# A nanobody against an acidic helix and a strand edge

A leucine lay among the aspartate and glutamate side chains of a helix, a greasy spot on an otherwise acidic face. Together with a neighbouring strand, it formed the site addressed here by a 120-residue nanobody. The target was a DUF6841 domain-containing protein from Chloroflexota, possibly a single domain of it. All structures and binding outcomes were computed, and none was measured.

Target sequence: MADAAAESTLEEVERDIQRYNSAFIEVNRTGDSSLMRPWMRLPVMVFRNGSVLALTTHDDLDAHYSRMAASLNGTGYERSILDNFAITLVNPTTALVNCHARRLRTDGSVLQEFDASYIMASDVDHWRVACLLSRR

Starting nanobody: QVQLQESGGGLVQPGGSLRLSCAASGSISRIKGMGWYRQTPGNQRELVATIQGDGGPNYADSLKGRFTISRENAENTVYLQMNSLKPEDTAIYYCKYMLQINGNWMTLYWGQGTQVTVSS

Predicted starting complex, target first:
Amino acid sequence: MADAAAESTLEEVERDIQRYNSAFIEVNRTGDSSLMRPWMRLPVMVFRNGSVLALTTHDDLDAHYSRMAASLNGTGYERSILDNFAITLVNPTTALVNCHARRLRTDGSVLQEFDASYIMASDVDHWRVACLLSRR
Amino acid sequence: QVQLQESGGGLVQPGGSLRLSCAASGSISRIKGMGWYRQTPGNQRELVATIQGDGGPNYADSLKGRFTISRENAENTVYLQMNSLKPEDTAIYYCKYMLQINGNWMTLYWGQGTQVTVSS
């Protein structure tokens, strides 16, 4: 039970961080920041540049991802690849995700490249991002 | 922490052979599983071969007989012997470990990948 169940759960976490990534890509393609809502567990904490930002409402979340999309507008951004995962099940409903991220332009060149960490929390039917730990 | 290091990829002619290796280093209590997956551009990763627990190897049906997975416990290393290589085997090959880290924390690790290119 323990080993097989943990492995299955970790594979679910990987699946759902990739779905989070797909939603982010779609926000940037369509301009609809509300597409992030299913993949985020409020309140969401963002750790960046020595600061902690709390996104406590859907409006906070929408505004945050609208600003992210705006910052990528005009850069040639097309999509992101997350790989090189290390995913740890901290407890049955909490996982730490470490990975490498590359943002690619439409011509295939690398726009940005960085390591990223996430805390994910389990809901009834999938895992959602509750914390983003950025190197930037 | 734990790092995975893949090696052994490269350019090879059709019909040739390569041996990939992947070593896990760092603070490891117990290895629960090891495997190889591969990915071509625009596609999801696909299973190549796995070893779980003390069990024997499992292979993707289409690759059985040409590829052999093995493990070296003393070095926390998994190998993939690839024989009779074909152009369609061209892909990035990733190792995957399932590890128990100090305490009871189960961790899934993926390697960075190693390129295998089969062409004349």
């Amino acid at each position: 039970m323990a080993d097989a169940a943990a492995e299955s759960t970790l594979e679910e976490v990987e699946r759902d961080i990739q779905r989070y990534n797909s939603a982010f890509i779609e926000v940037n393609r369509t301009g609809d920041s509300s597409l992030m809502r299913p993949w985020m567990r409020l309140p969401v904490m963002v750790f960046r540049n020595g600061s902690v930002l709390a996104l406590t409402t859907h409006d906070d979340l929408d505004a945050h991802y609208s600003r992210m999309a705006a910052s990528l507008n005009g850069t040639g951004y097309e999509r992101s690849i997350l790989d090189n995962f290390a995913i740890t099940l901290v407890n049955p409903t909490t996982a730490l995700v470490n990975c490498h991220a590359r943002r690619l332009r439409t011509d295939g060149s690398v726009l940005q490249e960085f390591d990223a960490s996430y805390i994910m929390a389990s809901d009834v039917d999938h895992w959602r991002v509750a914390c983003l730990l950025s190197r930037r | 922490q734990v790092q995975l290091q893949e090696s052994g990829g490269g350019l090879v002619q059709p019909g040739g052979s390569l041996r990939l290796s992947c070593a896990a280093s760092g603070s490891i209590s117990r290895i629960k599983g090891m495997g190889w997956y591969r990915q071509t551009p625009g596609n999801q990763r696909e299973l190549v071969a796995t070893i779980q627990g003390d069990g024997g190897p499992n292979y993707a049906d289409s690759l059985k007989g040409r590829f052999t997975i093995s493990r070296e416990n003393a070095e926390n290393t998994v190998y993939l012997q690839m024989n009779s290589l074909k152009p369609e085997d061209t892909a990035i090959y990733y190792c995957k470990y399932m590890l128990q880290i100090n305490g009871n924390w189960m961790t899934l690790y993926w390697g960075q990948g190693t390129q295998v290119t089969v062409s004349s």

Numbering runs sequentially along each chain and follows no antibody scheme. The leucine was target L10, accompanied on its helix by D3, A6, E7, E11 and E14. Binder M106, L108 and W110 made backbone hydrogen bonds to target L89, I87 and F85, respectively, as in a β-sheet. Binder K32, R45 and K96 formed salt bridges with target D3, E14 and E11. Each mutant was built from, and compared with, the best design so far, called the incumbent.

## 1. Q52->T

Binder Q52, in CDR2, only grazed target E7. With threonine in its place, predicted binding was weaker, and the starting design remained the incumbent. The mutant had no reliable pose. A shorter side chain may have lost its reach toward the acid, although so marginal a contact explained little.

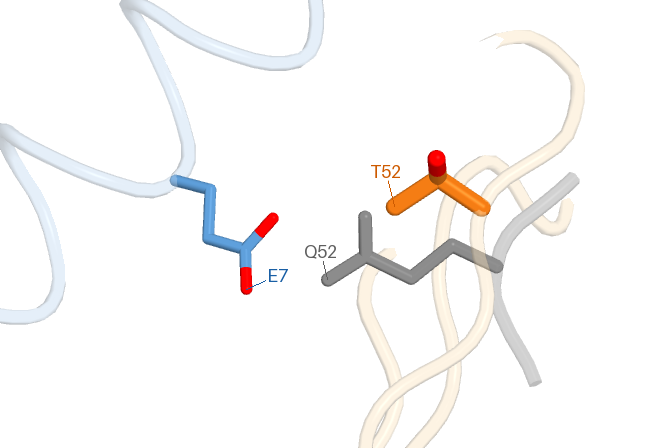
Q52->T near target E7, with the old side chain in gray, the new one in orange and target residues in blue. Here and below, any dashes link polar atoms that lie close in one sampled model; only those that persist from model to model count as bonds in the text.

## 2. Q52->R and Y109->H

The same glutamine became arginine, while binder Y109, a CDR3 residue resting on target A86, became histidine. The pair weakened predicted binding and was discarded. No dependable complex emerged, so there was no evidence that arginine paired with target E7. Either substitution could have been responsible.

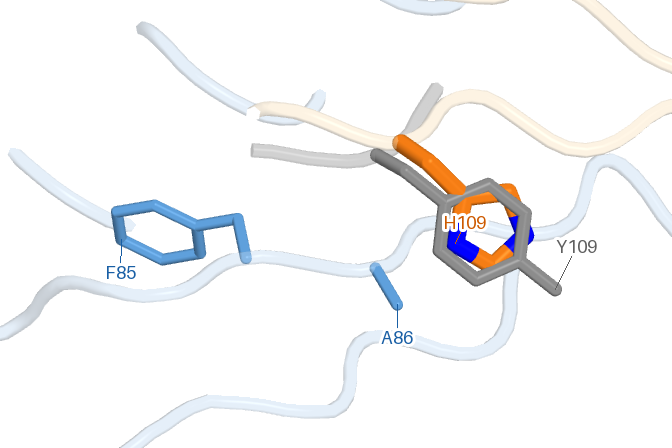
Y109->H beside target F85 and A86.

## 3. K32->L

In CDR1, binder K32 lay against target D3 and formed a salt bridge with it. Leucine gave stronger predicted binding, and this mutant became the incumbent.

L32 packed against both D3 and E7, while binder R30 took over the salt bridge to D3. Elsewhere, binder M98 gained contact with target E11, and binder T107 lost its hydrogen bond to target T88. The lysine's charge was probably expendable because a neighbour could supply it, leaving leucine to cover the carbon-bearing parts of the acidic side chains.

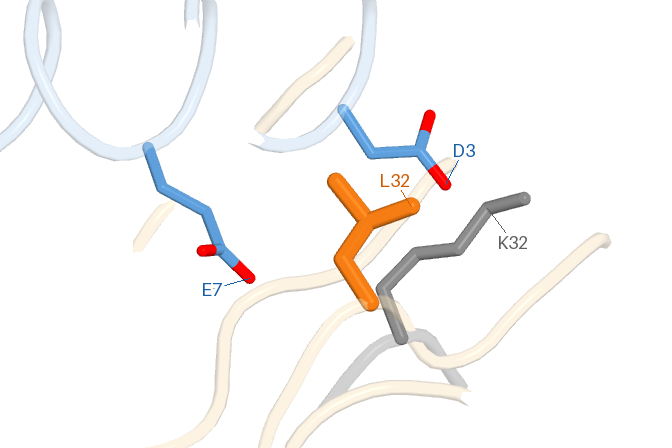
K32->L beside target D3 and E7.

## 4. L108->F

Binder L108, in CDR3, touched target L10 and I87 and shared a backbone hydrogen bond with I87. Predicted binding was much weaker with phenylalanine, so leucine stayed. The mutant could not be placed with confidence. The ring preserved hydrophobicity, but its size and flat shape may have fitted poorly between helix and strand.

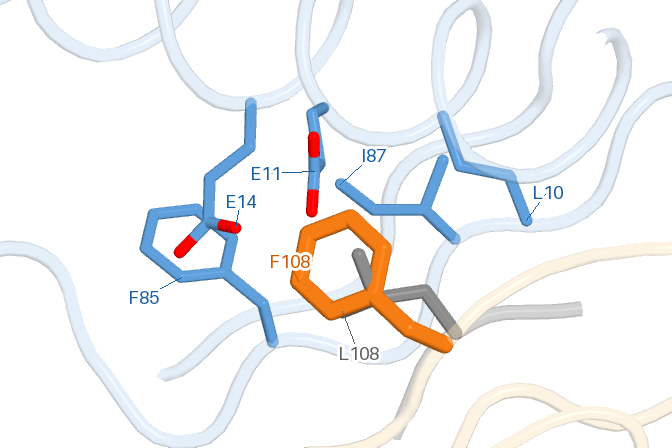
L108->F laid onto the earlier design's pose, with target L10, E11, E14, F85 and I87.

## 5. L108->N and Y109->F

Asparagine replaced binder L108 against target L10 and I87, and the adjacent Y109, over target A86, lost its hydroxyl. The result was far weaker predicted binding, and neither substitution was kept. No credible pose was found. A polar amide in a greasy contact was a plausible cause, but this mutant could not separate its effect from that of the phenylalanine.

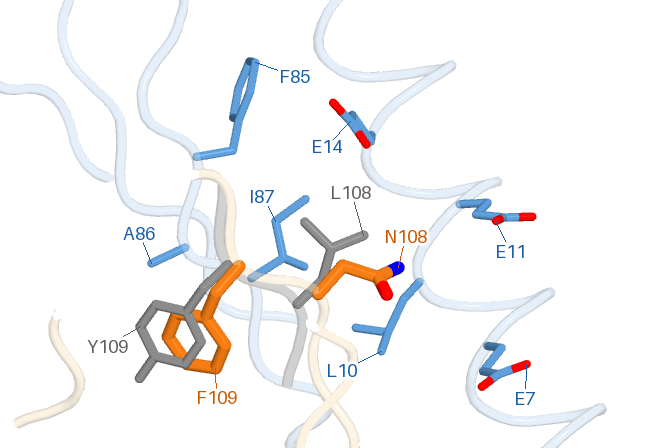
L108->N and Y109->F laid onto the earlier design's pose, with target E7, L10, E11, E14, F85, A86 and I87.

## 6. Y109->T

Here binder Y109 alone was changed, its ring over target A86 giving way to threonine. Predicted binding weakened sharply, and the incumbent stood. The position of the mutant on the target was uncertain. Alanine offers little surface of its own, and a broad ring probably covered that part of the strand as a short, branched side chain could not.

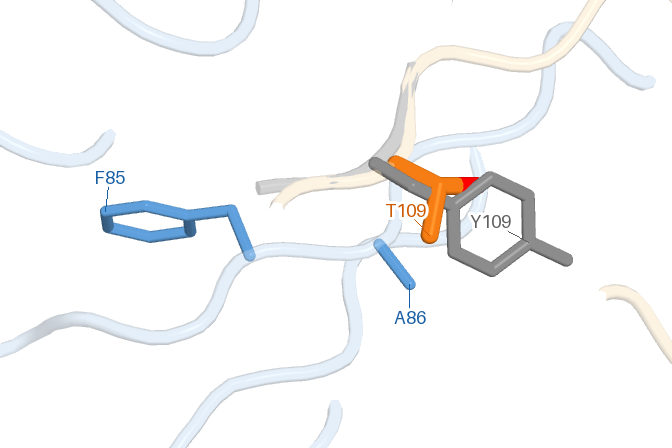
Y109->T beside target F85 and A86.

## 7. R30->G and L32->T

Both substitutions fell in CDR1, where binder R30 formed the salt bridge to target D3 and L32 leaned on D3 and E7. This mutant was much weaker in predicted binding and was set aside. It yielded no trustworthy pose. Lost charge pairing, reduced packing and the flexibility of glycine could each have contributed, in unknown proportions.

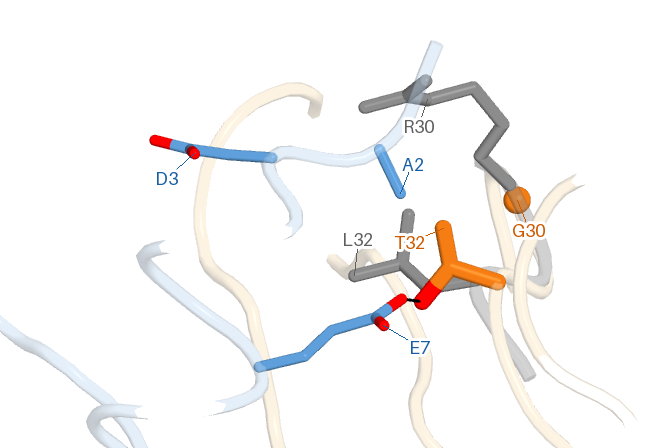
R30->G and L32->T with target A2, D3 and E7.

## 8. G56->I

Binder G56, in CDR2, had no persistent contact with the target. Isoleucine there left predicted binding far weaker, and glycine was retained. The complex was not confidently modelled, and the contacts offered no explanation. Glycine can adopt backbone angles that a β-branched residue cannot, so the cost may have arisen within the nanobody's own loop.

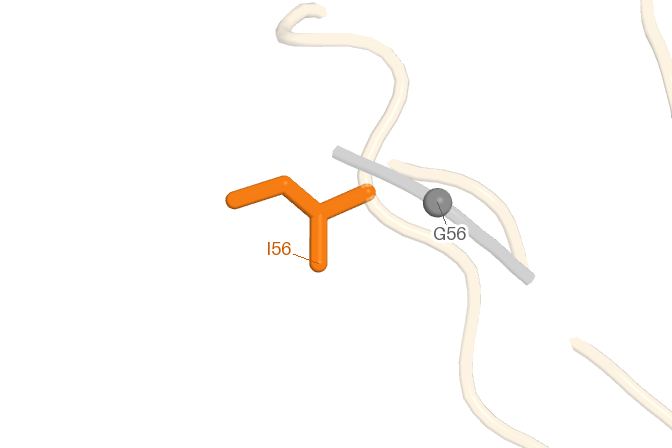
G56->I, with no target residue close enough to be drawn.

## 9. M98->F and T107->A

Within CDR3, binder M98 lay across target E7, L10 and E11, and T107 rested on target T88. Together, phenylalanine and alanine made predicted binding much stronger, and both passed into the new incumbent.

F98 and A107 touched the same target residues as their predecessors, while binder L108 lost its packing on I87 but kept the backbone bond. The improvement may therefore have reflected quality of fit. A rigid ring could cover the helix around L10 more fully than methionine, and alanine removed a hydroxyl that had already lost its bond to T88. Neither substitution was tested alone, so the credit belonged to the pair.

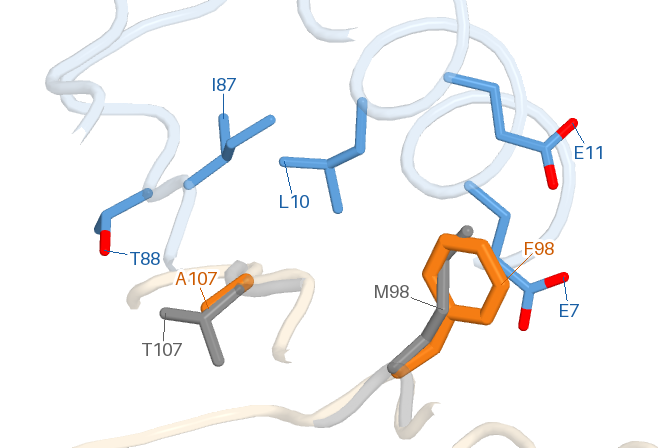
M98->F and T107->A with target E7, L10, E11, I87 and T88.

## 10. L108->N

Binder L108, still packed on target L10 and bonded to the backbone of I87, was now changed to asparagine by itself. Much weaker predicted binding followed, and the mutant was dropped. Again no reliable pose was obtained. Asparagine is close to leucine in size but polar, whereas phenylalanine is nonpolar but larger. Taken together, the two suggested that this position needed both leucine's shape and its hydrophobicity.

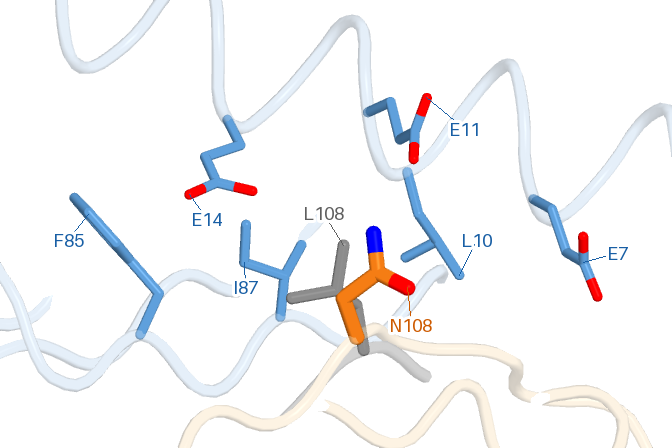
L108->N laid onto the earlier design's pose, with target E7, L10, E11, E14, F85 and I87.

## 11. M106->H

Binder M106, in CDR3, contacted target A6 and made a backbone hydrogen bond with target L89. Histidine strengthened predicted binding and was carried forward.

H106 preserved both interactions and added a hydrogen bond to target D3. Binder Q52 also acquired a hydrogen bond to target E7. Imidazole seemed suited to this boundary between nonpolar and acidic surface, since it could rest on alanine while donating a hydrogen bond to a carboxylate, which methionine cannot do.

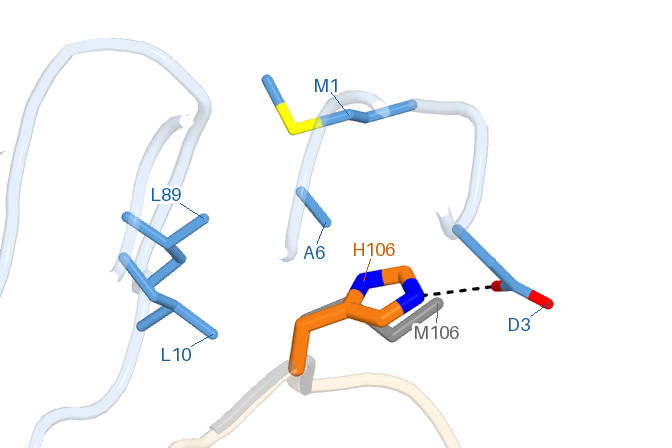
M106->H with target M1, D3, A6, L10 and L89.

## 12. A107->R

Binder A107 sat against target T88. When it became arginine, predicted binding was far weaker, and the incumbent kept its alanine. R107 nevertheless packed on T88 and hydrogen-bonded to it, so the contacts alone did not account for the loss. Threonine and alanine had both been accommodated here, suggesting that a long, charged side chain cost more beside the paired strands than its hydrogen bond returned.

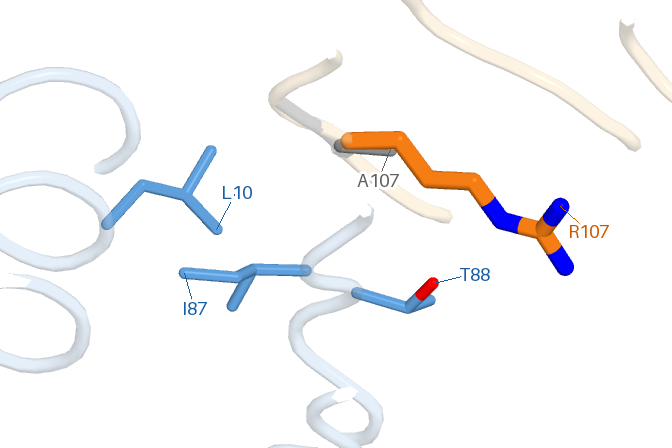
A107->R with target L10, I87 and T88.

## 13. G33->K

Binder G33, in CDR1, made no lasting contact with the target. Lysine left predicted binding essentially unchanged and was not adopted. K33 packed against target E7 and formed a salt bridge with it, but the hydrogen bond from binder Q52 to E7 disappeared. The acid had apparently exchanged one partner for another with no net benefit.

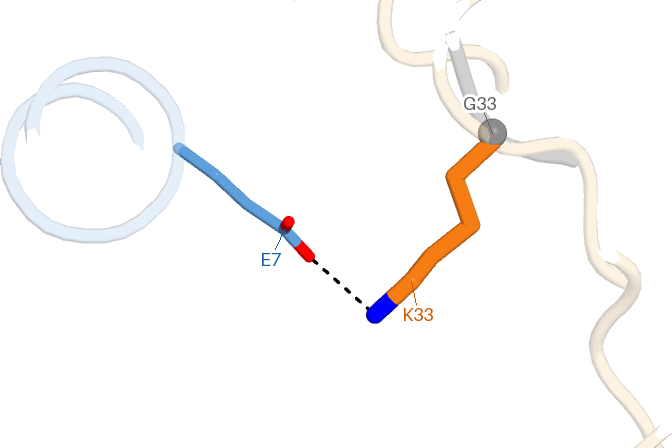
G33->K beside target E7.

## 14. Y109->R

Arginine was substituted for binder Y109, the ring lying on target A86. Predicted binding proved much weaker, and tyrosine stayed. The nanobody adopted a different pose, in which R109 touched target N84 and hydrogen-bonded to the backbone of F85. These contacts came at the expense of the one with A86, supporting the inference that tyrosine helped hold the original arrangement.

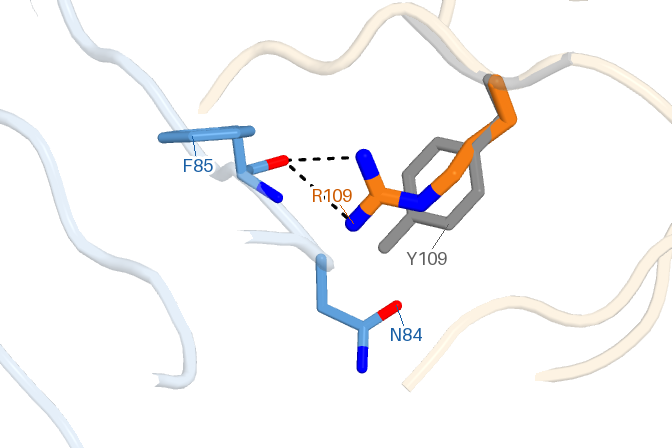
Y109->R with target N84 and F85, the old binder laid onto the new pose.

## 15. K96->Y

At the base of CDR3, binder K96 formed a salt bridge with target E11. Its replacement by tyrosine greatly weakened predicted binding, leaving the incumbent in place. No convincing pose remained. Tyrosine removed a positive charge facing the acidic helix and added a bulky ring, and either could have unsettled the interface.

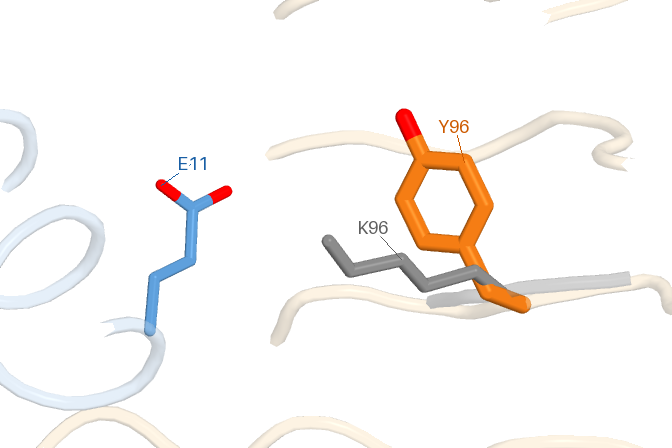
K96->Y laid onto the earlier design's pose, with target E11.

## 16. I101->N

Binder I101, in CDR3, merely brushed target T88. The asparagine mutant showed far weaker predicted binding and was not retained. N101 was just as marginal a contact, while binder K96 gained a salt bridge to target E7 and binder W105 gained packing on target V90. These additions did not explain the decline. Isoleucine may have supported the shape of the loop itself.

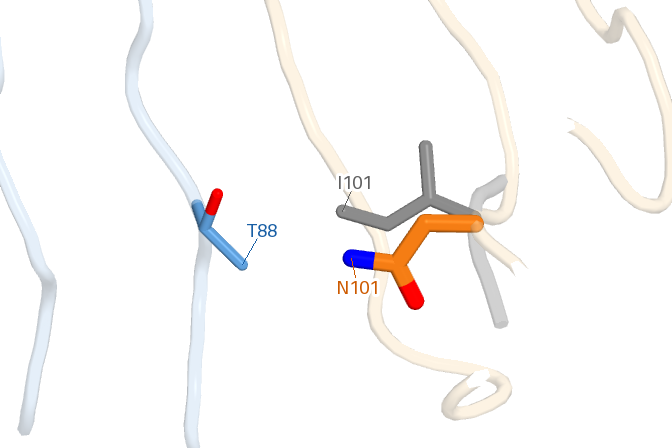
I101->N near target T88.

## The resulting design

The best design overall was mutant 11, carrying K32->L, M98->F, T107->A and M106->H. Its interface was confidently modelled, and its predicted binding was much stronger than that of the starting nanobody.

Final nanobody: QVQLQESGGGLVQPGGSLRLSCAASGSISRILGMGWYRQTPGNQRELVATIQGDGGPNYADSLKGRFTISRENAENTVYLQMNSLKPEDTAIYYCKYFLQINGNWHALYWGQGTQVTVSS

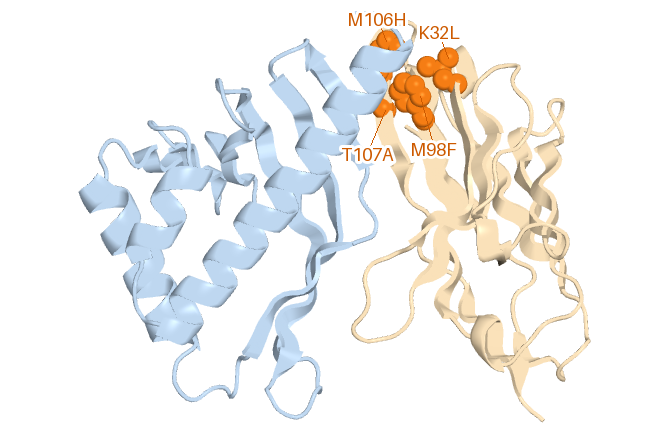
The whole final complex, with the target in pale blue, the binder in pale orange and side chains that differ from the start as orange spheres.

## What the target asked of a binder

The predictions favored a binder that paired with the target's strand while covering the adjacent helix. Binder H106, L108 and W110 made the backbone bonds to target L89, I87 and F85. Along that strand, the preferred side chains were tyrosine at binder 109 over target A86 and a small residue at 107 against target T88, which binder W105 also touched. Target L10 was best met by leucine at binder 108 and, in combination with A107, phenylalanine at 98, which in the final model also spanned target D3, A6 and E7.

Around this core, the favored design gave the target's acids cationic or hydrogen-bonding partners: binder R30 and H106 for D3, Q52 for E7, K96 for E11 and W110 for E14. Binder 32 did better as a packing leucine than as a lysine, and an added lysine at 33 brought no gain.

The predictions argued against a polar or bulkier residue at binder 108, arginine at 107, threonine or arginine at 109, and tyrosine in place of K96. They also favored keeping binder G56 and I101, although these scarcely met the target, if at all. An extra hydrogen bond or salt bridge was not, by itself, a sign of stronger predicted binding.